Mutations in a nanobody designed against a Brevibacterium death-on-curing toxin

The starting design is a 122-residue nanobody (VHH) that sits across a mostly helical face of its target, a death-on-curing family toxin from a Brevibacterium type II toxin-antitoxin system. All structures are predicted, and each outcome comes from comparing computed interfaces, not from measurement.

Target sequence: MTIVYLGVEDVIRIHDSEERSGVRDRGILESAVEAPKGGFGGQEYYESLIEKAAALMRGLAQGHPFVDGNKRCAWLSAIVFLQLNDVSIVADQKIAAEFVEITVVKNRGSIAEIAGFLNRHQVLS

Starting design: QVQLVESGGGVVQAGGSLRLSCAASGSNFPVVMSAWYRQAPGNVRRLVAAIAHSGEIINYEDSVRGRFTISRDNAENTVSLQMNSLKPEDTAIYYCNVLGPQPNSFELKDSWGQGTQVTVSS

The two are predicted to dock like this:
Amino acid sequence: MTIVYLGVEDVIRIHDSEERSGVRDRGILESAVEAPKGGFGGQEYYESLIEKAAALMRGLAQGHPFVDGNKRCAWLSAIVFLQLNDVSIVADQKIAAEFVEITVVKNRGSIAEIAGFLNRHQVLS
Amino acid sequence: QVQLVESGGGVVQAGGSLRLSCAASGSNFPVVMSAWYRQAPGNVRRLVAAIAHSGEIINYEDSVRGRFTISRDNAENTVSLQMNSLKPEDTAIYYCNVLGPQPNSFELKDSWGQGTQVTVSS
């Protein structure tokens, strides 16, 4: 099964649908969007779909590419990425917000921590 | 209050074609992804095709790749599924799905149509 990845334009669409504050740093945005494909020596850093979603979320949340709404955009972009690849995540919005704010951003959450959270909230469609 | 209305289902012989359409109505609903799912009798609902709002990021389930084409018309707020070279195993109820963020929220709301039957006879 071939994994499909979000582009910069789709992440901007997600951000703009809930927040209108614009892009602060285009280079950081591009790097965050490409992070799921990251690798070295022909080997990808993130092999699973869930780990790739975690890389996208971390890049957007910690990289702060937009003026505002980065945490919401990071969460929503990861969920849309997973849904495009037929993986459904369901979490209460208050729990999701707390996770992104505290674990991902404040505590500089790792890919393993983010992937673990996403995996625990995975549901069958 | 988004309402989704599917159309285009029906009965067709193997090798034939059908075009499904899904129109959103009711209110402005910022859509970031649209999809078609299908559910055969006794089976779980499975993704058939998904398309991001840009129209450039598209996923197909392996068994339909090359035969089905998903497209969207942002001006008319519709998503379509062109189904060619239909096989009996494509028989299912096909559901339209859209995803949209809620303002100032971590919530991603999905909306579903009522489903349209596709039956492929041999």

Numbering is sequential along each chain and follows no antibody scheme. In the binder's CDR1, P30, V31 and V32 meet target R13, I14 and S17, while M33 rests on target Q83 and L84. CDR2 hydrogen-bonds to target D10 through H53 and S54, and covers target V4 with I57 and N59. In CDR3, F106 nestles among target K71, R72, W75, Q93, A96, A97 and V100, and L108 lies against target L76, I79 and V80.

It would seem that M33T+S54N+I57H leaves predicted affinity far lower than that of the starting design. T33 loses the methionine's packing on target Q83 and L84, N54 gives up the hydrogen bonds to target D10, and H57 comes away from target V4. All three positions lose contacts, so no one mutation can be blamed.

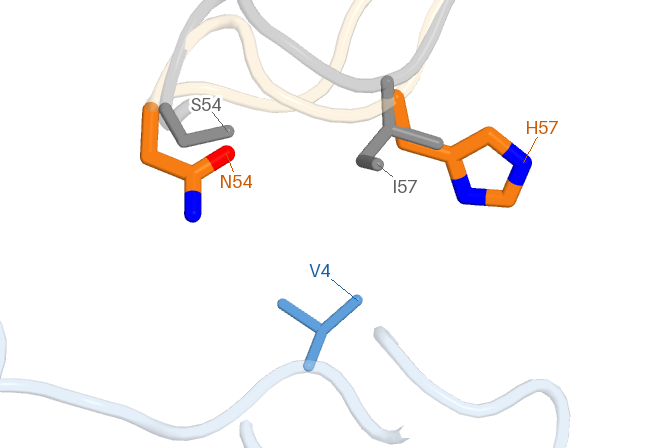
I57H and S54N near target V4, with the old binder laid onto the new pose, old side chains gray, new ones orange and target residues blue. Only one of the repeated predictions is pictured each time, with dashes for its possible hydrogen bonds; the description keeps to bonds found in a majority of the models.

S105Y+L108R is predicted to be highly detrimental to binding relative to the starting design. Y105 loses the serine's hydrogen bond to target Q93, R108 finds no lasting contact, and the binder shifts. Target L76, I79 and V80 form a nonpolar patch that probably suits leucine better than charged arginine.

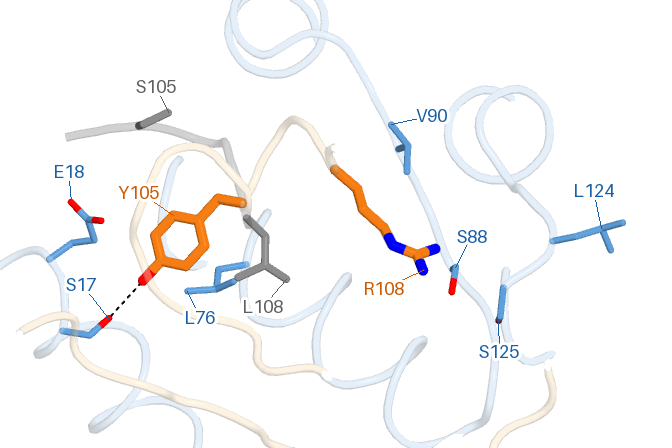
S105Y and L108R, with the old binder laid onto the new pose, shown with target S17, E18, L76 and S125.

Computed scoring of I57V+S105T+F106Y places it below the starting design. The shorter V57 no longer reaches target V4, and T105 trades the bond to target Q93 for a backbone hydrogen bond to target R72. Y106 stays in the pocket but loses target K71 and V100, and the binder moves. The added hydroxyl may keep the ring from seating as before.

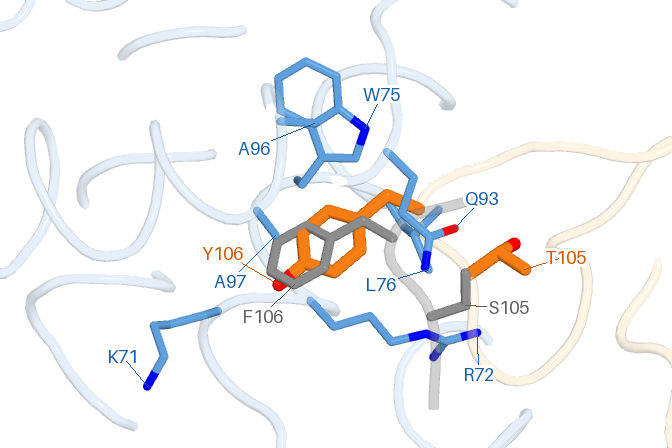
F106Y and S105T among target K71, R72, W75, Q93 and A96.

I51W+N59A+L99D appears to leave predicted affinity much lower than at the start. The variant cannot be placed reliably on the target, so its contacts explain nothing. Previously, binder N59 lay on target V4 and bonded to the backbone of target L84, and binder L99 touched target Q83. Trimming the first, charging the second or adding a bulky tryptophan could each be costly.

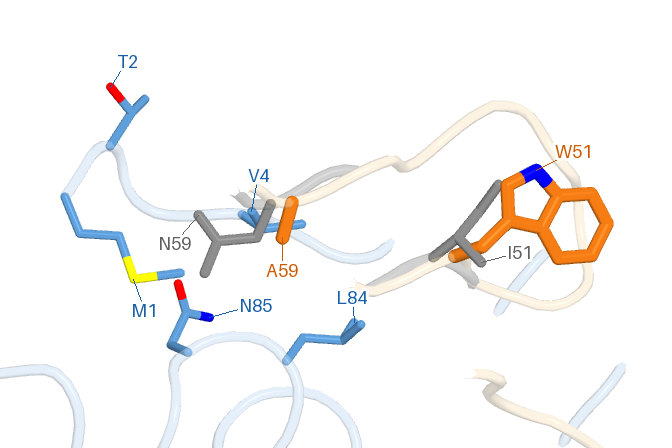
N59A and I51W shown with target T2, V4, L84 and N85.

Relative to the starting design, A52L+L108F is expected to harm binding greatly. L52 reaches target D10 and L84, which alanine only grazed, and F108 retains the leucine's three nonpolar partners. The losses lie elsewhere, between binder S54, I57 and L99 and target D10, V4 and Q83, respectively. Extra bulk may disturb the wider fit, although this variant cannot show which mutation is responsible.

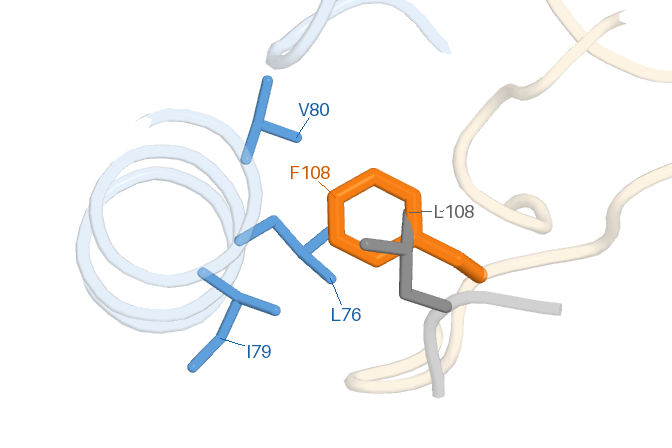
L108F beside target L76, I79 and V80.

Modelling puts L99F+F106Y far below the starting design. F99 extends from target Q83 onto V80 and L84, but binder M33 loses target Q83, perhaps through crowding. Y106 again lacks the phenylalanine's contacts with target K71 and V100. This repetition suggests that tyrosine fills the pocket less well, though neither variant tests it alone.

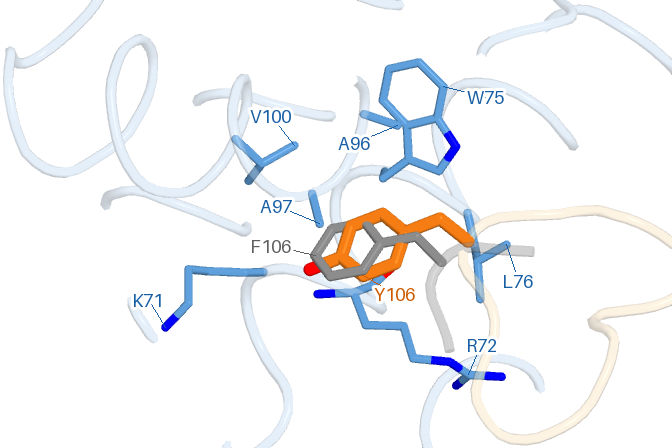
F106Y among target K71, R72, W75, A96, A97 and V100.

With V31W+N59M+F106I, computed affinity falls far short of the starting level. W31 keeps the backbone hydrogen bond to target R13 and adds nothing. M59, lacking the asparagine's amide, loses the bond to target L84 and also leaves target V4. I106 holds only target W75 and Q93, and the binder settles in a different position.

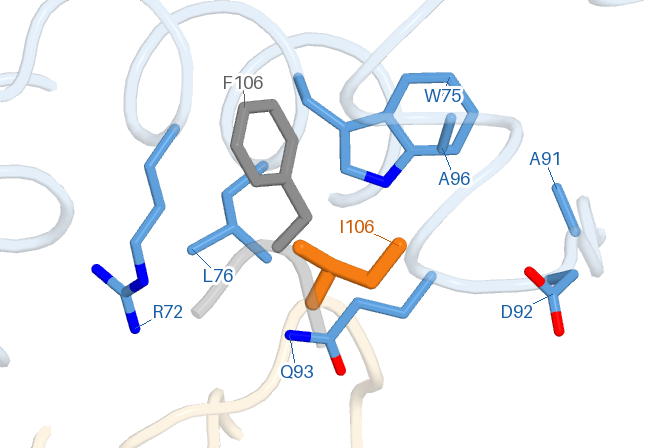
F106I near target R72, W75, Q93 and A96.

V32T+F106L is predicted to weaken binding greatly relative to the starting design. The more polar T32 keeps target I14 but loses target R13, while L106 occupies the pocket without reaching target K71 or V100. New backbone hydrogen bonds from binder Q102 and S105 to target R72 apparently do not make up for the lost packing.

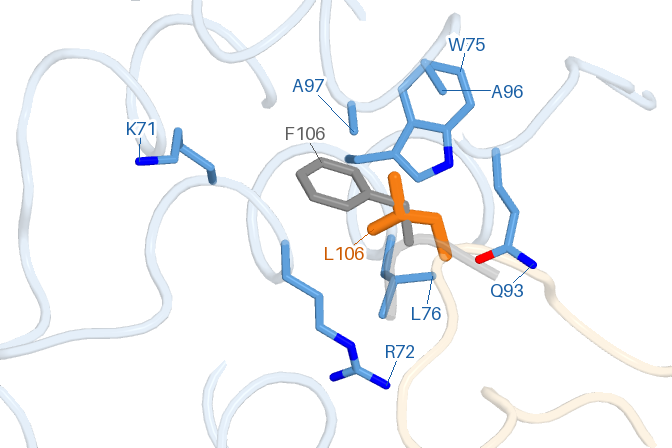
F106L among target K71, R72, W75, Q93 and A97.

Computed scoring of G55S+N104G+S105T places it above the starting design. Where glycine had no lasting contact, S55 lies against target E9 and hydrogen-bonds to target D10, whose carboxylate is a natural partner for a hydroxyl. Binder S54 exchanges hydrogen bonding to target D10 for packing on the same two residues. G104 and T105 both form backbone hydrogen bonds to target E18, replacing the bond from S105 to target Q93, possibly because glycine lets the loop turn more freely. The contributions cannot be separated, and all three mutations are carried forward in the best design so far.

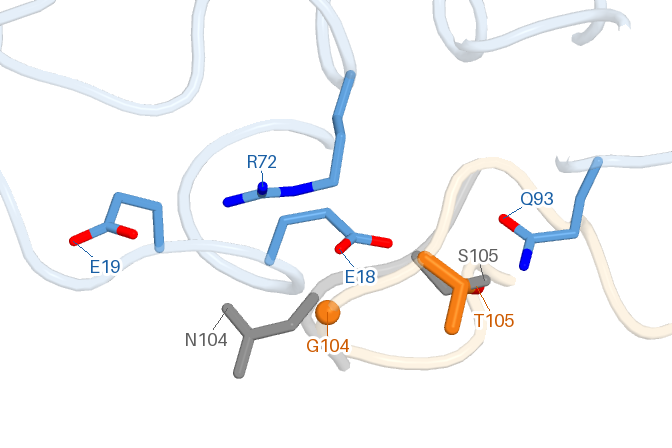
S105T and N104G near target E18, E19, R72 and Q93.

It would seem that A52L+I57A leaves predicted affinity higher than that of the best design so far. L52 fills space against target L6, D10 and L84, plausibly benefiting from the two leucines there. A57 gives up the packing on target V4, and binder Y37 loses its hydrogen bond to target Q83. A52L fared badly alongside L108F, so either the phenylalanine was at fault or L52 depends on its neighbours, such as the smaller A57. Both mutations are carried forward with the previous three.

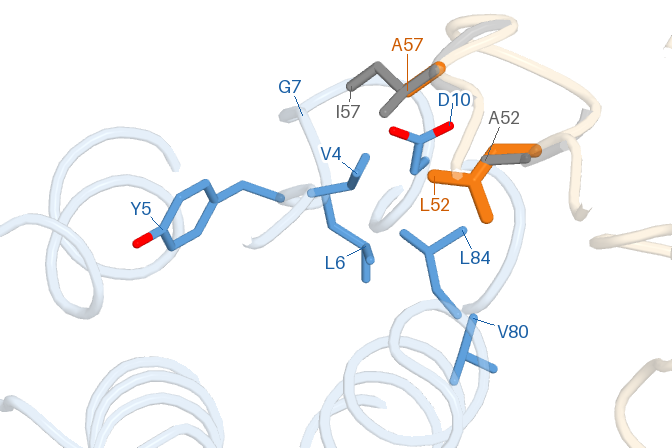
A52L and I57A beside target V4, Y5, L6, D10 and L84.

S54D+P103G+F106N is expected to be very damaging to binding relative to this new best design. D54 keeps target R13 but leaves target E9 and D10, as like charges might. Position 103 has little contact before or after. The small, polar N106 only skims the pocket that phenylalanine filled, and binder V31 and V32 lose contacts too.

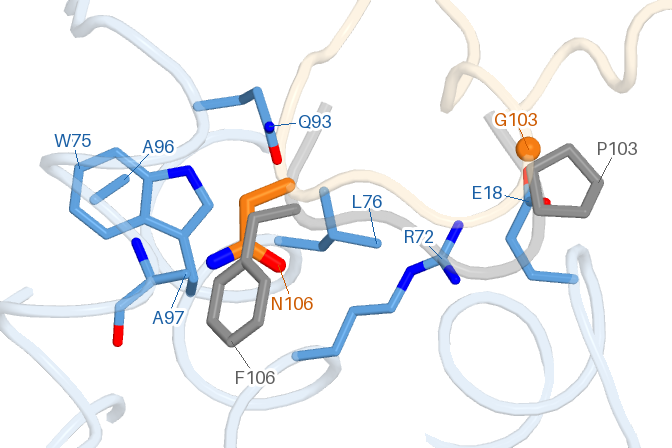
F106N and P103G near target E18, R72, W75 and Q93.

Modelling ranks V31I+L52P below the best design so far. I31 preserves the backbone hydrogen bond to target R13, whereas P52 keeps only target D10 and loses target L6 and L84. Binder V32 also loses target R13 and V80. The reduced nonpolar packing is a likely cause, and hydrogen bonds regained by binder Y37 and H53 do not rescue the variant.

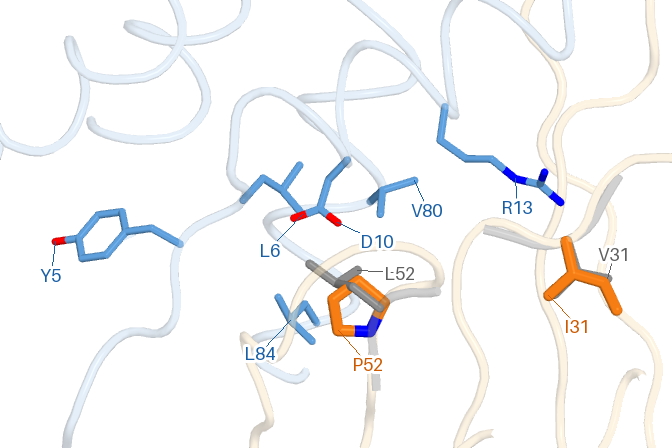
L52P and V31I near target L6, D10, R13 and L84.

P30I+L99Y+F106I seems to leave predicted affinity about where it was, and is not carried forward. I30 adds target R13 to the contact with target S17, and Y99 adds target V80 to that with target Q83. I106 loses target K71 and V100 and the position's backbone hydrogen bonds, but covers more of the pocket than in the earlier F106I variant. Gains at the other two positions may offset a loss here.

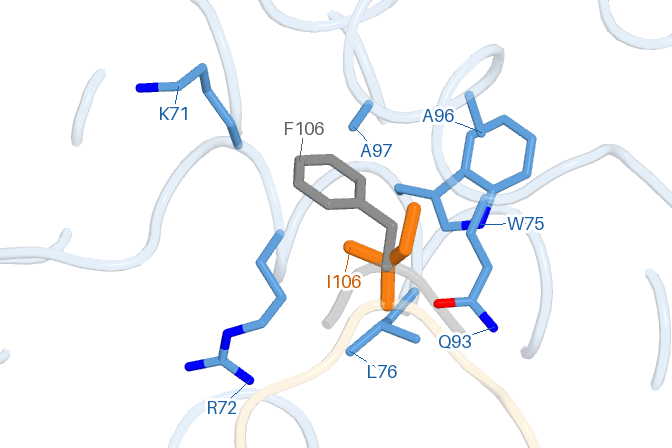
F106I among target K71, R72, W75, Q93, A96 and A97.

Relative to the best design so far, P30L+L52N+L108T is predicted to be detrimental to binding. L30 gains target R13. N52 hydrogen-bonds to target D10 but loses target L6 and L84, and T108 only brushes target L76, I79 and V80. Replacing two leucines with smaller polar residues probably costs more than the new contacts return.

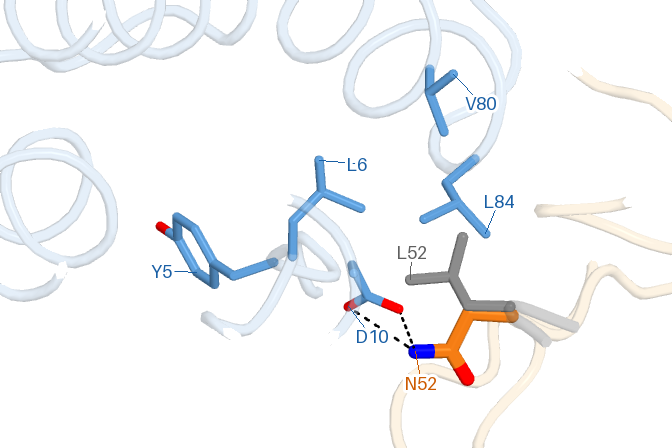
L52N beside target L6, D10, V80 and L84.

Computed scoring of P30L+S54M+L99F places it about level with the best design so far, which is retained. L30 adds target R13, F99 adds target V80, and M54 touches target E9, D10 and R13 as serine did. Meanwhile binder V31, V32 and H53 each lose a contact with target R13, so the larger side chains seem mainly to redistribute the interface.

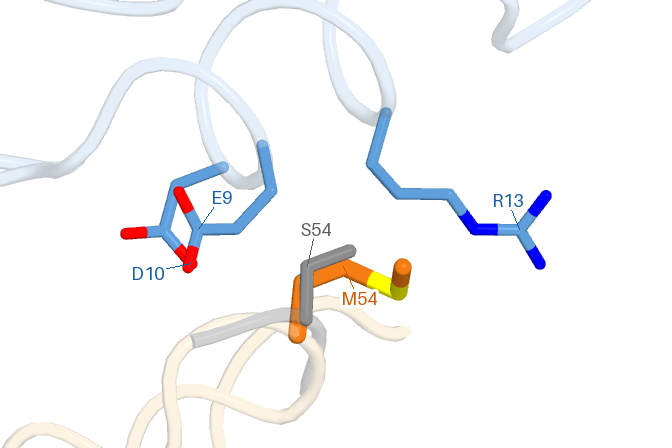
S54M beside target E9, D10 and R13.

M33L+I58T appears to leave modelled affinity essentially unchanged, and is not kept. L33 rests on target Q83 and L84 as methionine did, consistent with their similar size and nonpolar character. Binder position 58 only grazes target V4 with either side chain. Binder Y37 regains its hydrogen bond to target Q83, without evident benefit.

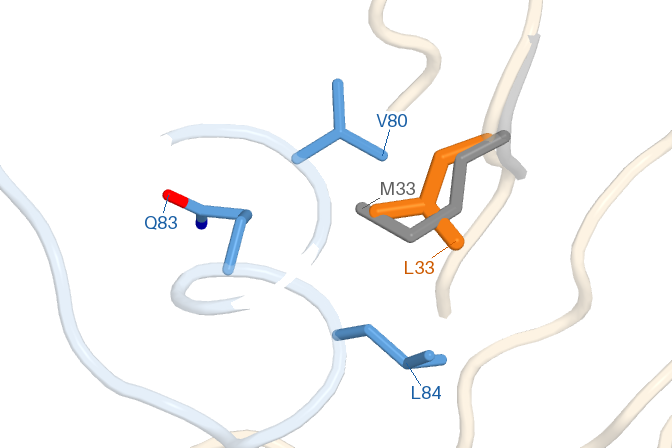
M33L beside target V80, Q83 and L84.

A50R+L99V+F106D is expected to impair binding severely relative to the best design so far. R50 gains a salt bridge to target D86 and a hydrogen bond to the backbone of target L84, but binder L47 and N59 lose their respective contacts with those residues. V99 scarcely reaches target Q83. D106 forms a salt bridge to target R72 while giving up nearly all the phenylalanine's packing, which the new charge pairs apparently cannot replace.

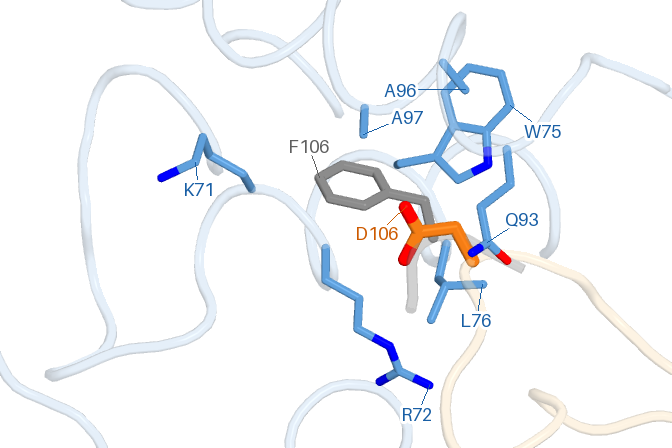
F106D among target K71, R72, W75, Q93 and A96.

The best design overall carries A52L+G55S+I57A+N104G+S105T. It is predicted to bind far better than the starting design, and its interface is modelled with confidence.

Final design: QVQLVESGGGVVQAGGSLRLSCAASGSNFPVVMSAWYRQAPGNVRRLVAAILHSSEAINYEDSVRGRFTISRDNAENTVSLQMNSLKPEDTAIYYCNVLGPQPGTFELKDSWGQGTQVTVSS

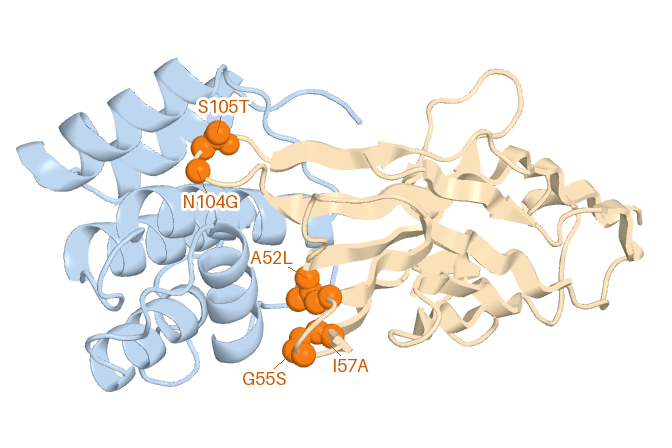
The whole final complex, with the target pale blue, the binder pale orange and side chains that differ from the start as orange spheres.

The predictions favor a binder that fits nonpolar side chains to three parts of this target. Binder F106 fills the pocket around target W75 most completely, and is the only residue tried there that reaches target K71 and V100. Every variant replacing it fares worse, except one combining isoleucine with larger residues at positions 30 and 99. Binder L108 suits target L76, I79 and V80, and binder L52, accompanied by a small A57, spans target L6 and L84. Methionine or leucine at binder position 33 covers target Q83 and L84, while N59 supplies a hydrogen bond to the adjoining target backbone.

At the target's acidic residues, the predictions favor neutral hydrogen-bonding partners, with binder S55 at target D10 and the G104 and T105 backbone at target E18. Binder positions 30 and 99 can accept larger side chains, though with no net gain in these variants. The changes to avoid are polar or charged residues at binder position 106, charged, smaller polar or bulkier ones at 108, proline or asparagine at 52, and salt bridges gained at the expense of packing. Because every variant combines mutations, these preferences are inferences from the series as a whole.